Side-chain changes in a minibinder against a bacterial nucleotidyl transferase domain protein

The target is a bacterial polymerase nucleotidyl transferase domain-containing protein.

Target sequence: MPDILTIKNIVEPIARLYGVKRLYLFGSYAKGTADEKSDIDLLVEKGKPMSLLKLSGMRQMVEEALNISVDLVTTTGIEEEFQREIEGTEILLYEE

Starting binder sequence: SIRRPMQYMERMIKRGDSAKEVRDAMIEFVEDLMGILLEAGGDPGKIEAKKRALIAMSKRLVPDDATKDDKLRALEELERSVQAFLAQ

Backbone model:
């Protein structure tokens, strides 16, 4: 299982390539409770509109670079329940 | 290929995203794909008709009370209908 610095170094150039405003790590990897079956959970703050086609391409590229299952979620689509789940545990990986 | 966007939406469903989020993503995918086909020189009449049909299908198959299984079946139906359209 990669540490947070390794995740950051791998995803940072991909986030820059796709032009996101900010990228956060959340979930078990951010909380330090991840196991070998855990997904890497990423939260994207869009700077410019990103189509579903681009988001799905970004998710795949990160997944291939890490060789770990990745969930990619946008800030514009999250509900209050989800926000409460991640509140205060997210880790900034990239900012434009 | 439409595999990457289908996988993205499948993950949305499996992680518990709402019916509205899933339906909106399906509609966005349809709009984006049909836009690409139009730019590639596809028949505007056929593309517009298929776009409307797929959007209507997405709304019908993913109502606000759709279960996780309903959402997965809806996504499979969307994939089949899009693939059939692309094969012609």
């Amino acid at each position: 299982m990669p540490d947070i610095l390794t995740i950051k170094n791998i995803v940072e150039p991909i986030a820059r390539l796709y032009g996101v405003k900010r990228l956060y790590l959340f979930g078990s990897y951010a909380k330090g409770t991840a196991d070998e079956k855990s997904d890497i959970d990423l939260l994207v703050e869009k700077g410019k509109p990103m189509s579903l086609l681009k988001l799905s391409g970004m998710r795949q590229m990160v997944e291939e670079a890490l060789n770990i299952s990745v969930d990619l979620v946008t800030t514009t689509g999250i509900e209050e329940e989800f926000q409460r789940e991640i509140e205060g545990t997210e880790i900034l990986l990239y900012e434009e | 290929s439409i595999r990457r966007p289908m996988q993205y939406m499948e993950r949305m469903i499996k992680r518990g995203d709402s019916a509205k989020e899933v339906r909106d993503a399906m509609i966005e995918f349809v709009e984006d794909l049909m836009g690409i086909l139009l730019e590639a020189g596809g028949d505007p009449g056929k593309i517009e008709a298929k776009k409307r049909a797929l959007i209507a299908m997405s709304k019908r198959l993913v109502p606000d009370d759709a279960t996780k299984d309903d959402k997965l079946r809806a996504l499979e139906e969307l994939e089949r209908s899009v693939q059939a359209f692309l094969a012609q």

Nothing here is measured; every structure and every effect on binding is a model's prediction.

The first mutant, R11M, is predicted to be strongly affinity-reducing. In the binder's first helix, R11 forms salt bridges with target D39, E63 and D71 and a hydrogen bond with S69. Methionine cannot replace these polar interactions, which may be why no reliable pose emerges. The starting sequence remains the working design.

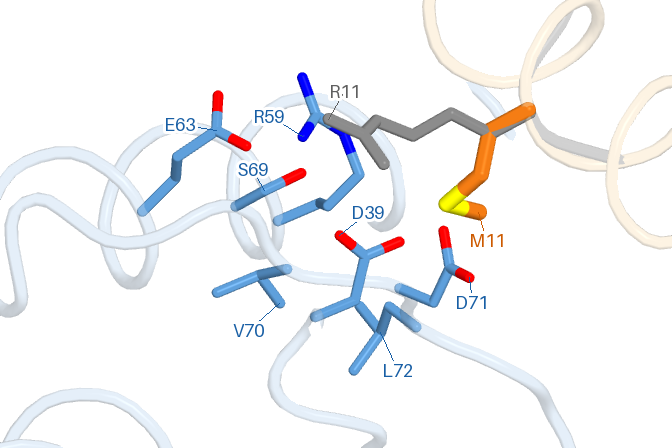
R11M laid onto the earlier pose, with the old side chain gray, the new one orange and target residues, including D39, E63 and D71, blue. These views use one predicted model apiece and draw its polar contacts as dashes; a bond that most other predictions lack is treated as absent in the text.

With A25Q, predicted target engagement falls sharply. A25, in the binder's second helix, only grazes target L52. The mutant cannot be placed with confidence, but a longer, polar side chain plausibly fits poorly beside that leucine.

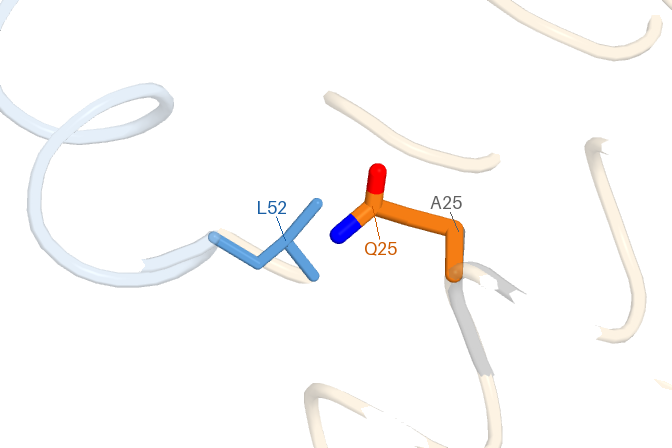
A25Q laid onto the earlier pose, beside target L52.

D32E is predicted to make a better binder. In the second helix, D32 rests against target L53. Glutamate keeps that contact and adds hydrogen bonds to target S51 and the L53 backbone, presumably because its extra methylene brings the carboxylate within reach. The change enters the working design.

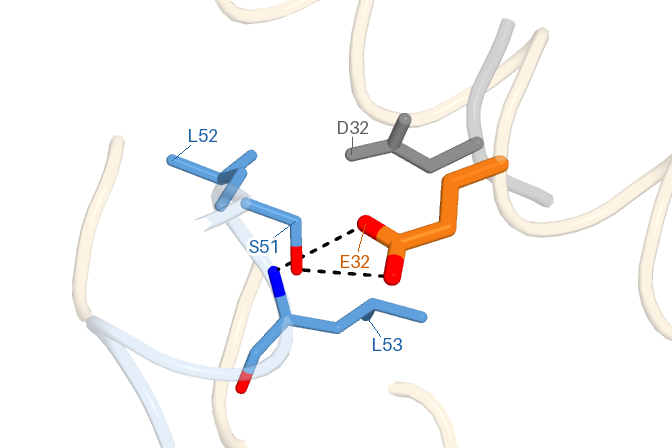
D32E with target S51, L52 and L53.

For E21V, computed affinity improves over the working design. E21, also in the second helix, puts a negative charge near target E79, whereas valine is neutral and hardly meets it. Relief of repulsion is the likely benefit, and the change is kept.

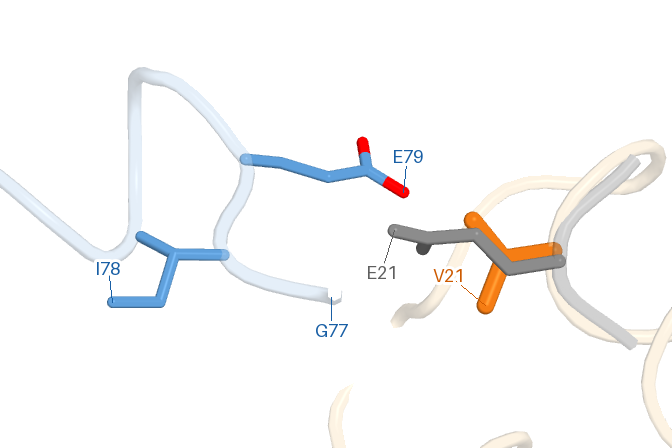
E21V with target G77, I78 and E79.

Introducing A25Q into this updated binder decreases its predicted affinity. Glutamine now packs against target L52, which alanine only brushed, but binder E28 loses its hydrogen bond to the L52 backbone and binder F29 loses contact with target L53. The salt bridge to target D71 also passes from binder R15 to R11. Added packing, here and at binder P5 and E32, apparently fails to offset the disturbance, so alanine stays.

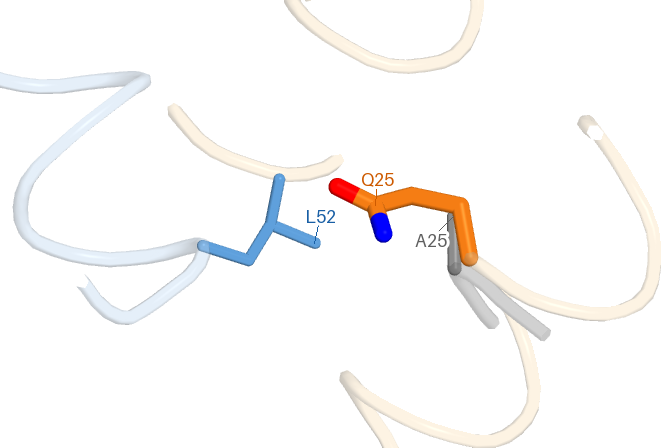
A25Q beside target L52.

As a result of R11K, modelled affinity increases. Lysine keeps the salt bridge to target D39 and the hydrogen bond to S69, gives up the E63 bridge, and lies against V70 instead of bonding to its backbone. Nearby, binder Q7 gains a hydrogen bond to target R59. A smaller charged group may preserve the essential pairing while letting its neighbours settle. K11 is carried forward.

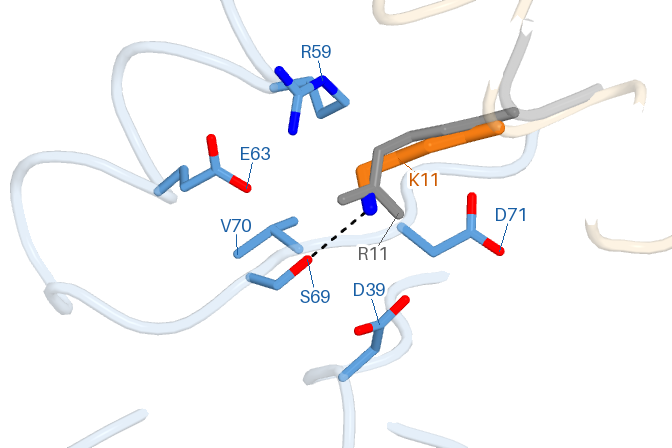
R11K with target D39, R59, E63, S69 and V70.

D17H is computed to be affinity-reducing. D17, in a binder loop, lies near the like-charged target E79, while histidine leans on target F82. Meanwhile, binder R15 trades its packing against target V73 for a salt bridge with D41. That shift may cost more than removing the repulsion saves.

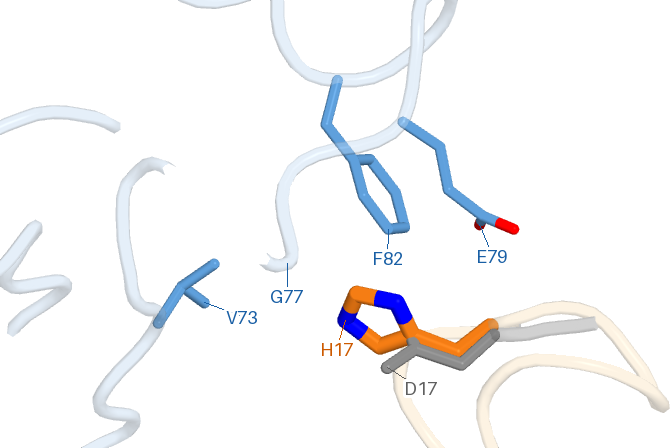
D17H with target V73, E79 and F82.

The predicted effect of R15N is much weaker target engagement. From the first helix, R15 lies across target D71 and V73 and forms a salt bridge with D71. Asparagine gives no dependable pose, probably because it has neither the reach nor the charge.

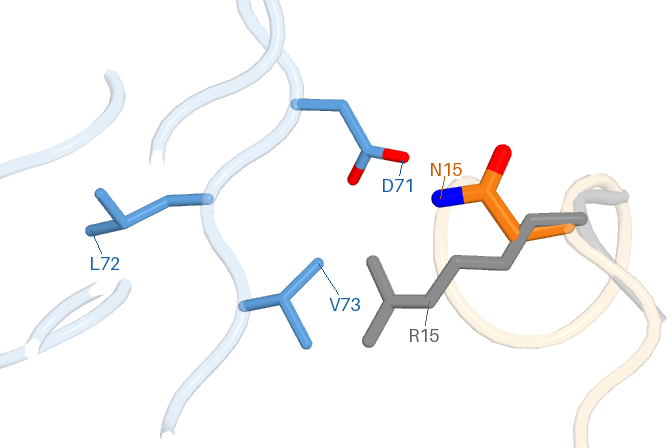
R15N laid onto the earlier pose, with target D71, L72 and V73.

D17A is expected to make a far worse binder. It removes the loop's negative charge near target E79, yet the complex can no longer be modelled reliably. The contacts do not explain this; the aspartate may help shape the binder's own loop.

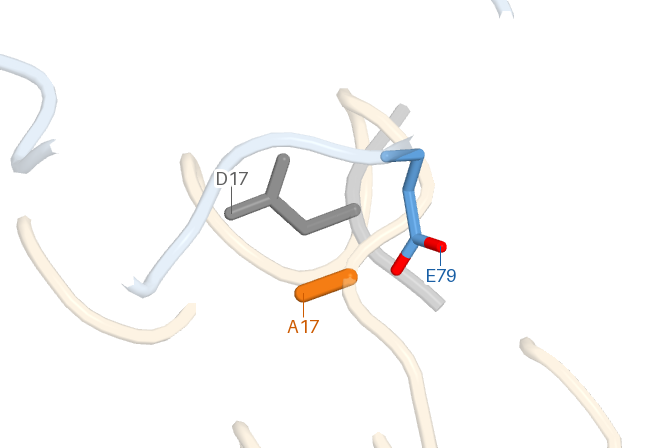
D17A near target E79.

For E32I, predicted affinity is greatly diminished versus the working design, and the pose is uncertain. Isoleucine might seem a natural partner for target L53, but its side chain cannot make glutamate's hydrogen bonds to target S51 and the L53 backbone. Those bonds appear to matter more than extra hydrophobic surface.

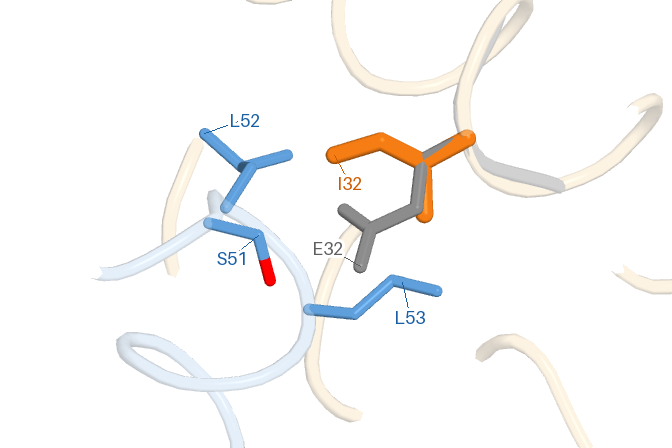
E32I laid onto the earlier pose, with target S51, L52 and L53.

Introducing Y8M sharply decreases predicted affinity. Y8, in the binder's first helix, nestles among target L52, L55, S56, R59 and L72 and hydrogen-bonds to the L72 backbone. Methionine lacks both the broad ring and the hydroxyl, and no convincing pose results. This mutant cannot tell us which loss matters more.

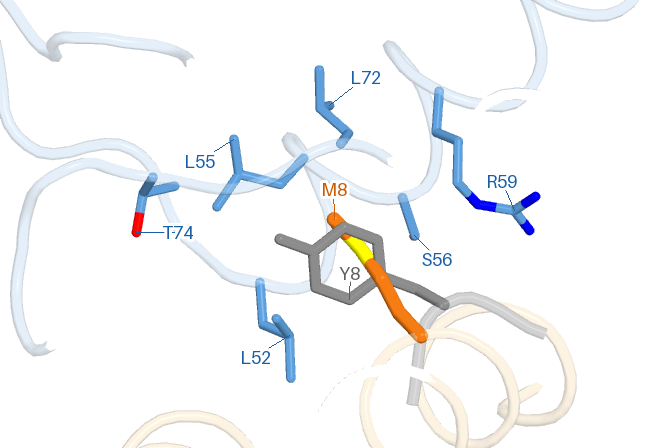
Y8M with target L52, L55, S56, R59 and L72.

After Q7N, computed affinity roughly holds. Q7, in the first helix, hydrogen-bonds to target R59, whereas the shorter asparagine only skims R59 and Q60. That bond therefore seems to contribute little. The working design keeps glutamine.

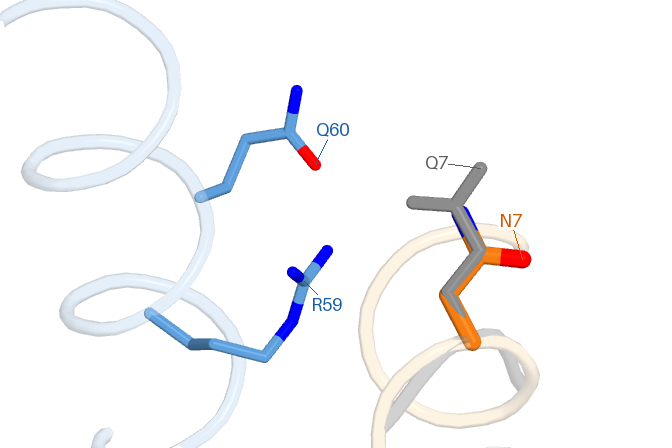
Q7N with target R59 and Q60.

R15H is predicted to be severely affinity-reducing. Arginine pairs with target D71 and covers V73, while histidine leaves the binding mode unresolved. Being shorter and mostly uncharged at neutral pH, it is probably a poor partner for that aspartate.

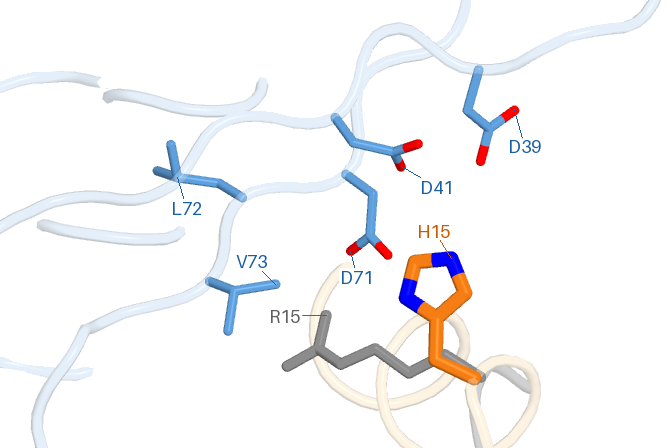
R15H laid onto the earlier pose, with target D39, D41, D71 and V73.

With R4I, modelled target engagement drops steeply. R4, early in the first helix, lies against target S56 and Q60 without forming a salt bridge. The mutant has no trustworthy pose; perhaps isoleucine, which branches close to the backbone, fits badly where the two helices meet.

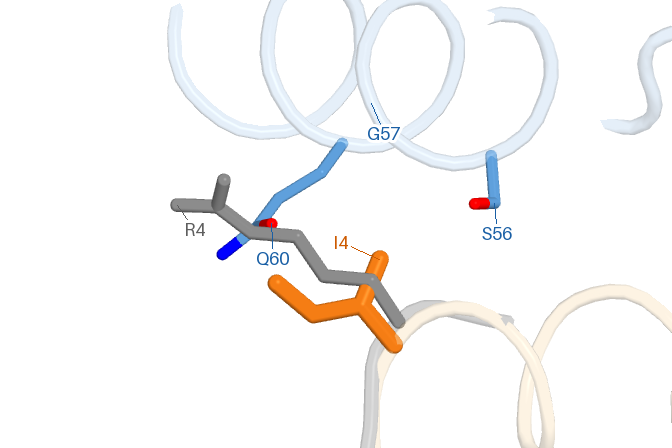
R4I with target S56, G57 and Q60.

R15D is predicted to make a much worse binder. A short acid replaces the long cation that reaches target D71 and V73. No clear pose is found, consistent with turning attraction to D71 into repulsion.

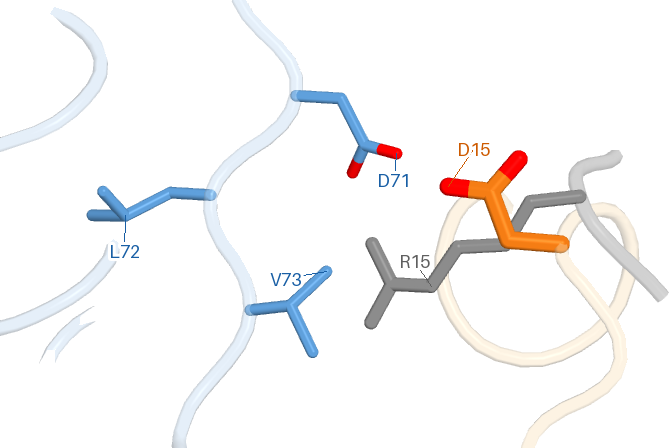
R15D with target D71, L72 and V73.

For S18Y, predicted affinity falls far below that of the working design. In the binder loop, S18 hydrogen-bonds to target E79 through both backbone and side chain. Tyrosine merely rests against E79, suggesting that its bulk prevents the close approach those bonds need.

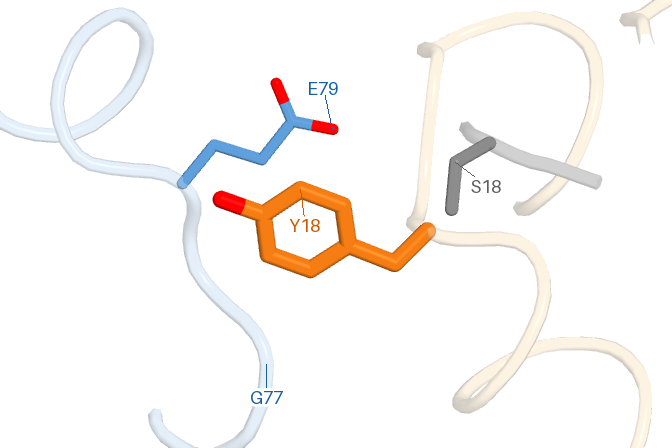
S18Y with target G77 and E79.

Introducing R4A increases the binder's predicted affinity. Alanine still contacts target S56 and Q60, so arginine's length seems unnecessary. Together with R4I, this suggests a site that prefers little bulk near the backbone. Binder K11 loses its packing against target R59 and V70, and binder S18 loses a hydrogen bond to target E79, so contacts alone do not explain the gain. A4 joins the working design.

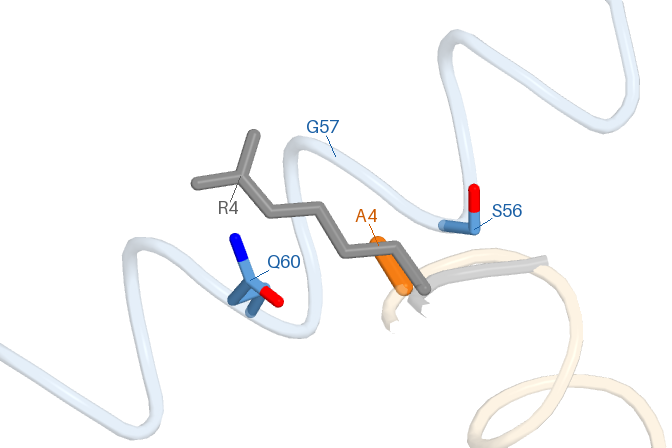
R4A with target S56, G57 and Q60.

As a result of R15F, computed affinity decreases greatly. Phenylalanine scarcely reaches target D71, losing arginine's salt bridge there and its contact with V73. Binder K11 picks up a bridge to D71, but this apparently cannot compensate.

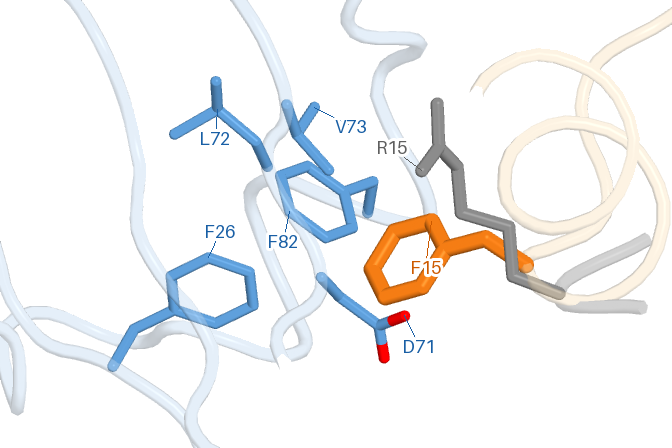
R15F with target D71, V73 and F82.

P5Y is predicted to be strongly affinity-reducing. P5, in the first helix, sits against target L53 and S56, while tyrosine contacts L52 and L53. Binder A4 loses touch with target Q60, and binder M9 with target L52, as though the large ring displaces the helix. Proline stays.

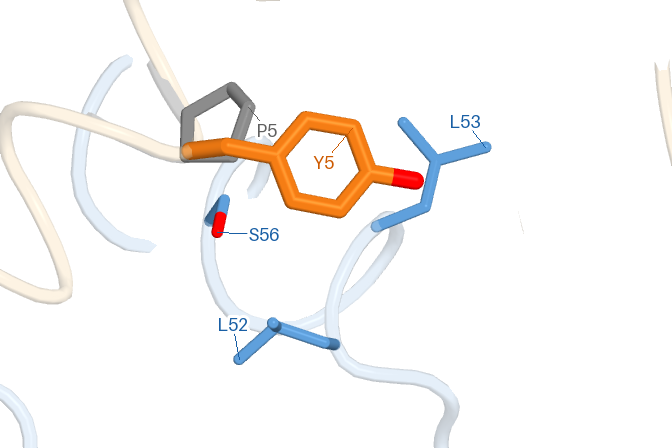
P5Y with target L52, L53 and S56.

The best design overall carries R4A, R11K, E21V and D32E. It is predicted to bind far better than the start, and its interface is modelled with confidence.

Final sequence: SIRAPMQYMEKMIKRGDSAKVVRDAMIEFVEELMGILLEAGGDPGKIEAKKRALIAMSKRLVPDDATKDDKLRALEELERSVQAFLAQ

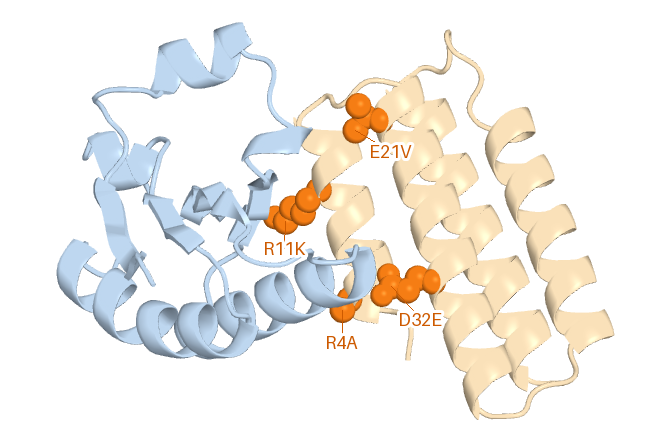
The final complex, with the target pale blue, the binder pale orange and side chains that differ from the start as orange spheres.

Against this target, the predictions favor a hydrophobic centre bordered by well-placed polar groups. Binder P5, Y8, M9 and F29 together cover target L52 and L53, with the tyrosine also reaching L72. Binder E28 and E32 hydrogen-bond to the backbone of target L52 and L53, and position 32 does better with glutamate than with aspartate or isoleucine. Long, positive side chains suit the target's acids: lysine at binder position 11 for D39, and arginine at 15 for D71 and neighbouring V73.

Around these contacts, the predictions favor a binder with compact residues at 4, 5 and 25, neutral valine at 21 near target E79, and a loop that retains D17 and S18. Position 7 tolerates either amide. They disfavor removing the positive charge at 11 or 15, exchanging Y8 for methionine, placing isoleucine at 4, and adding bulk at 5, 18 or 25.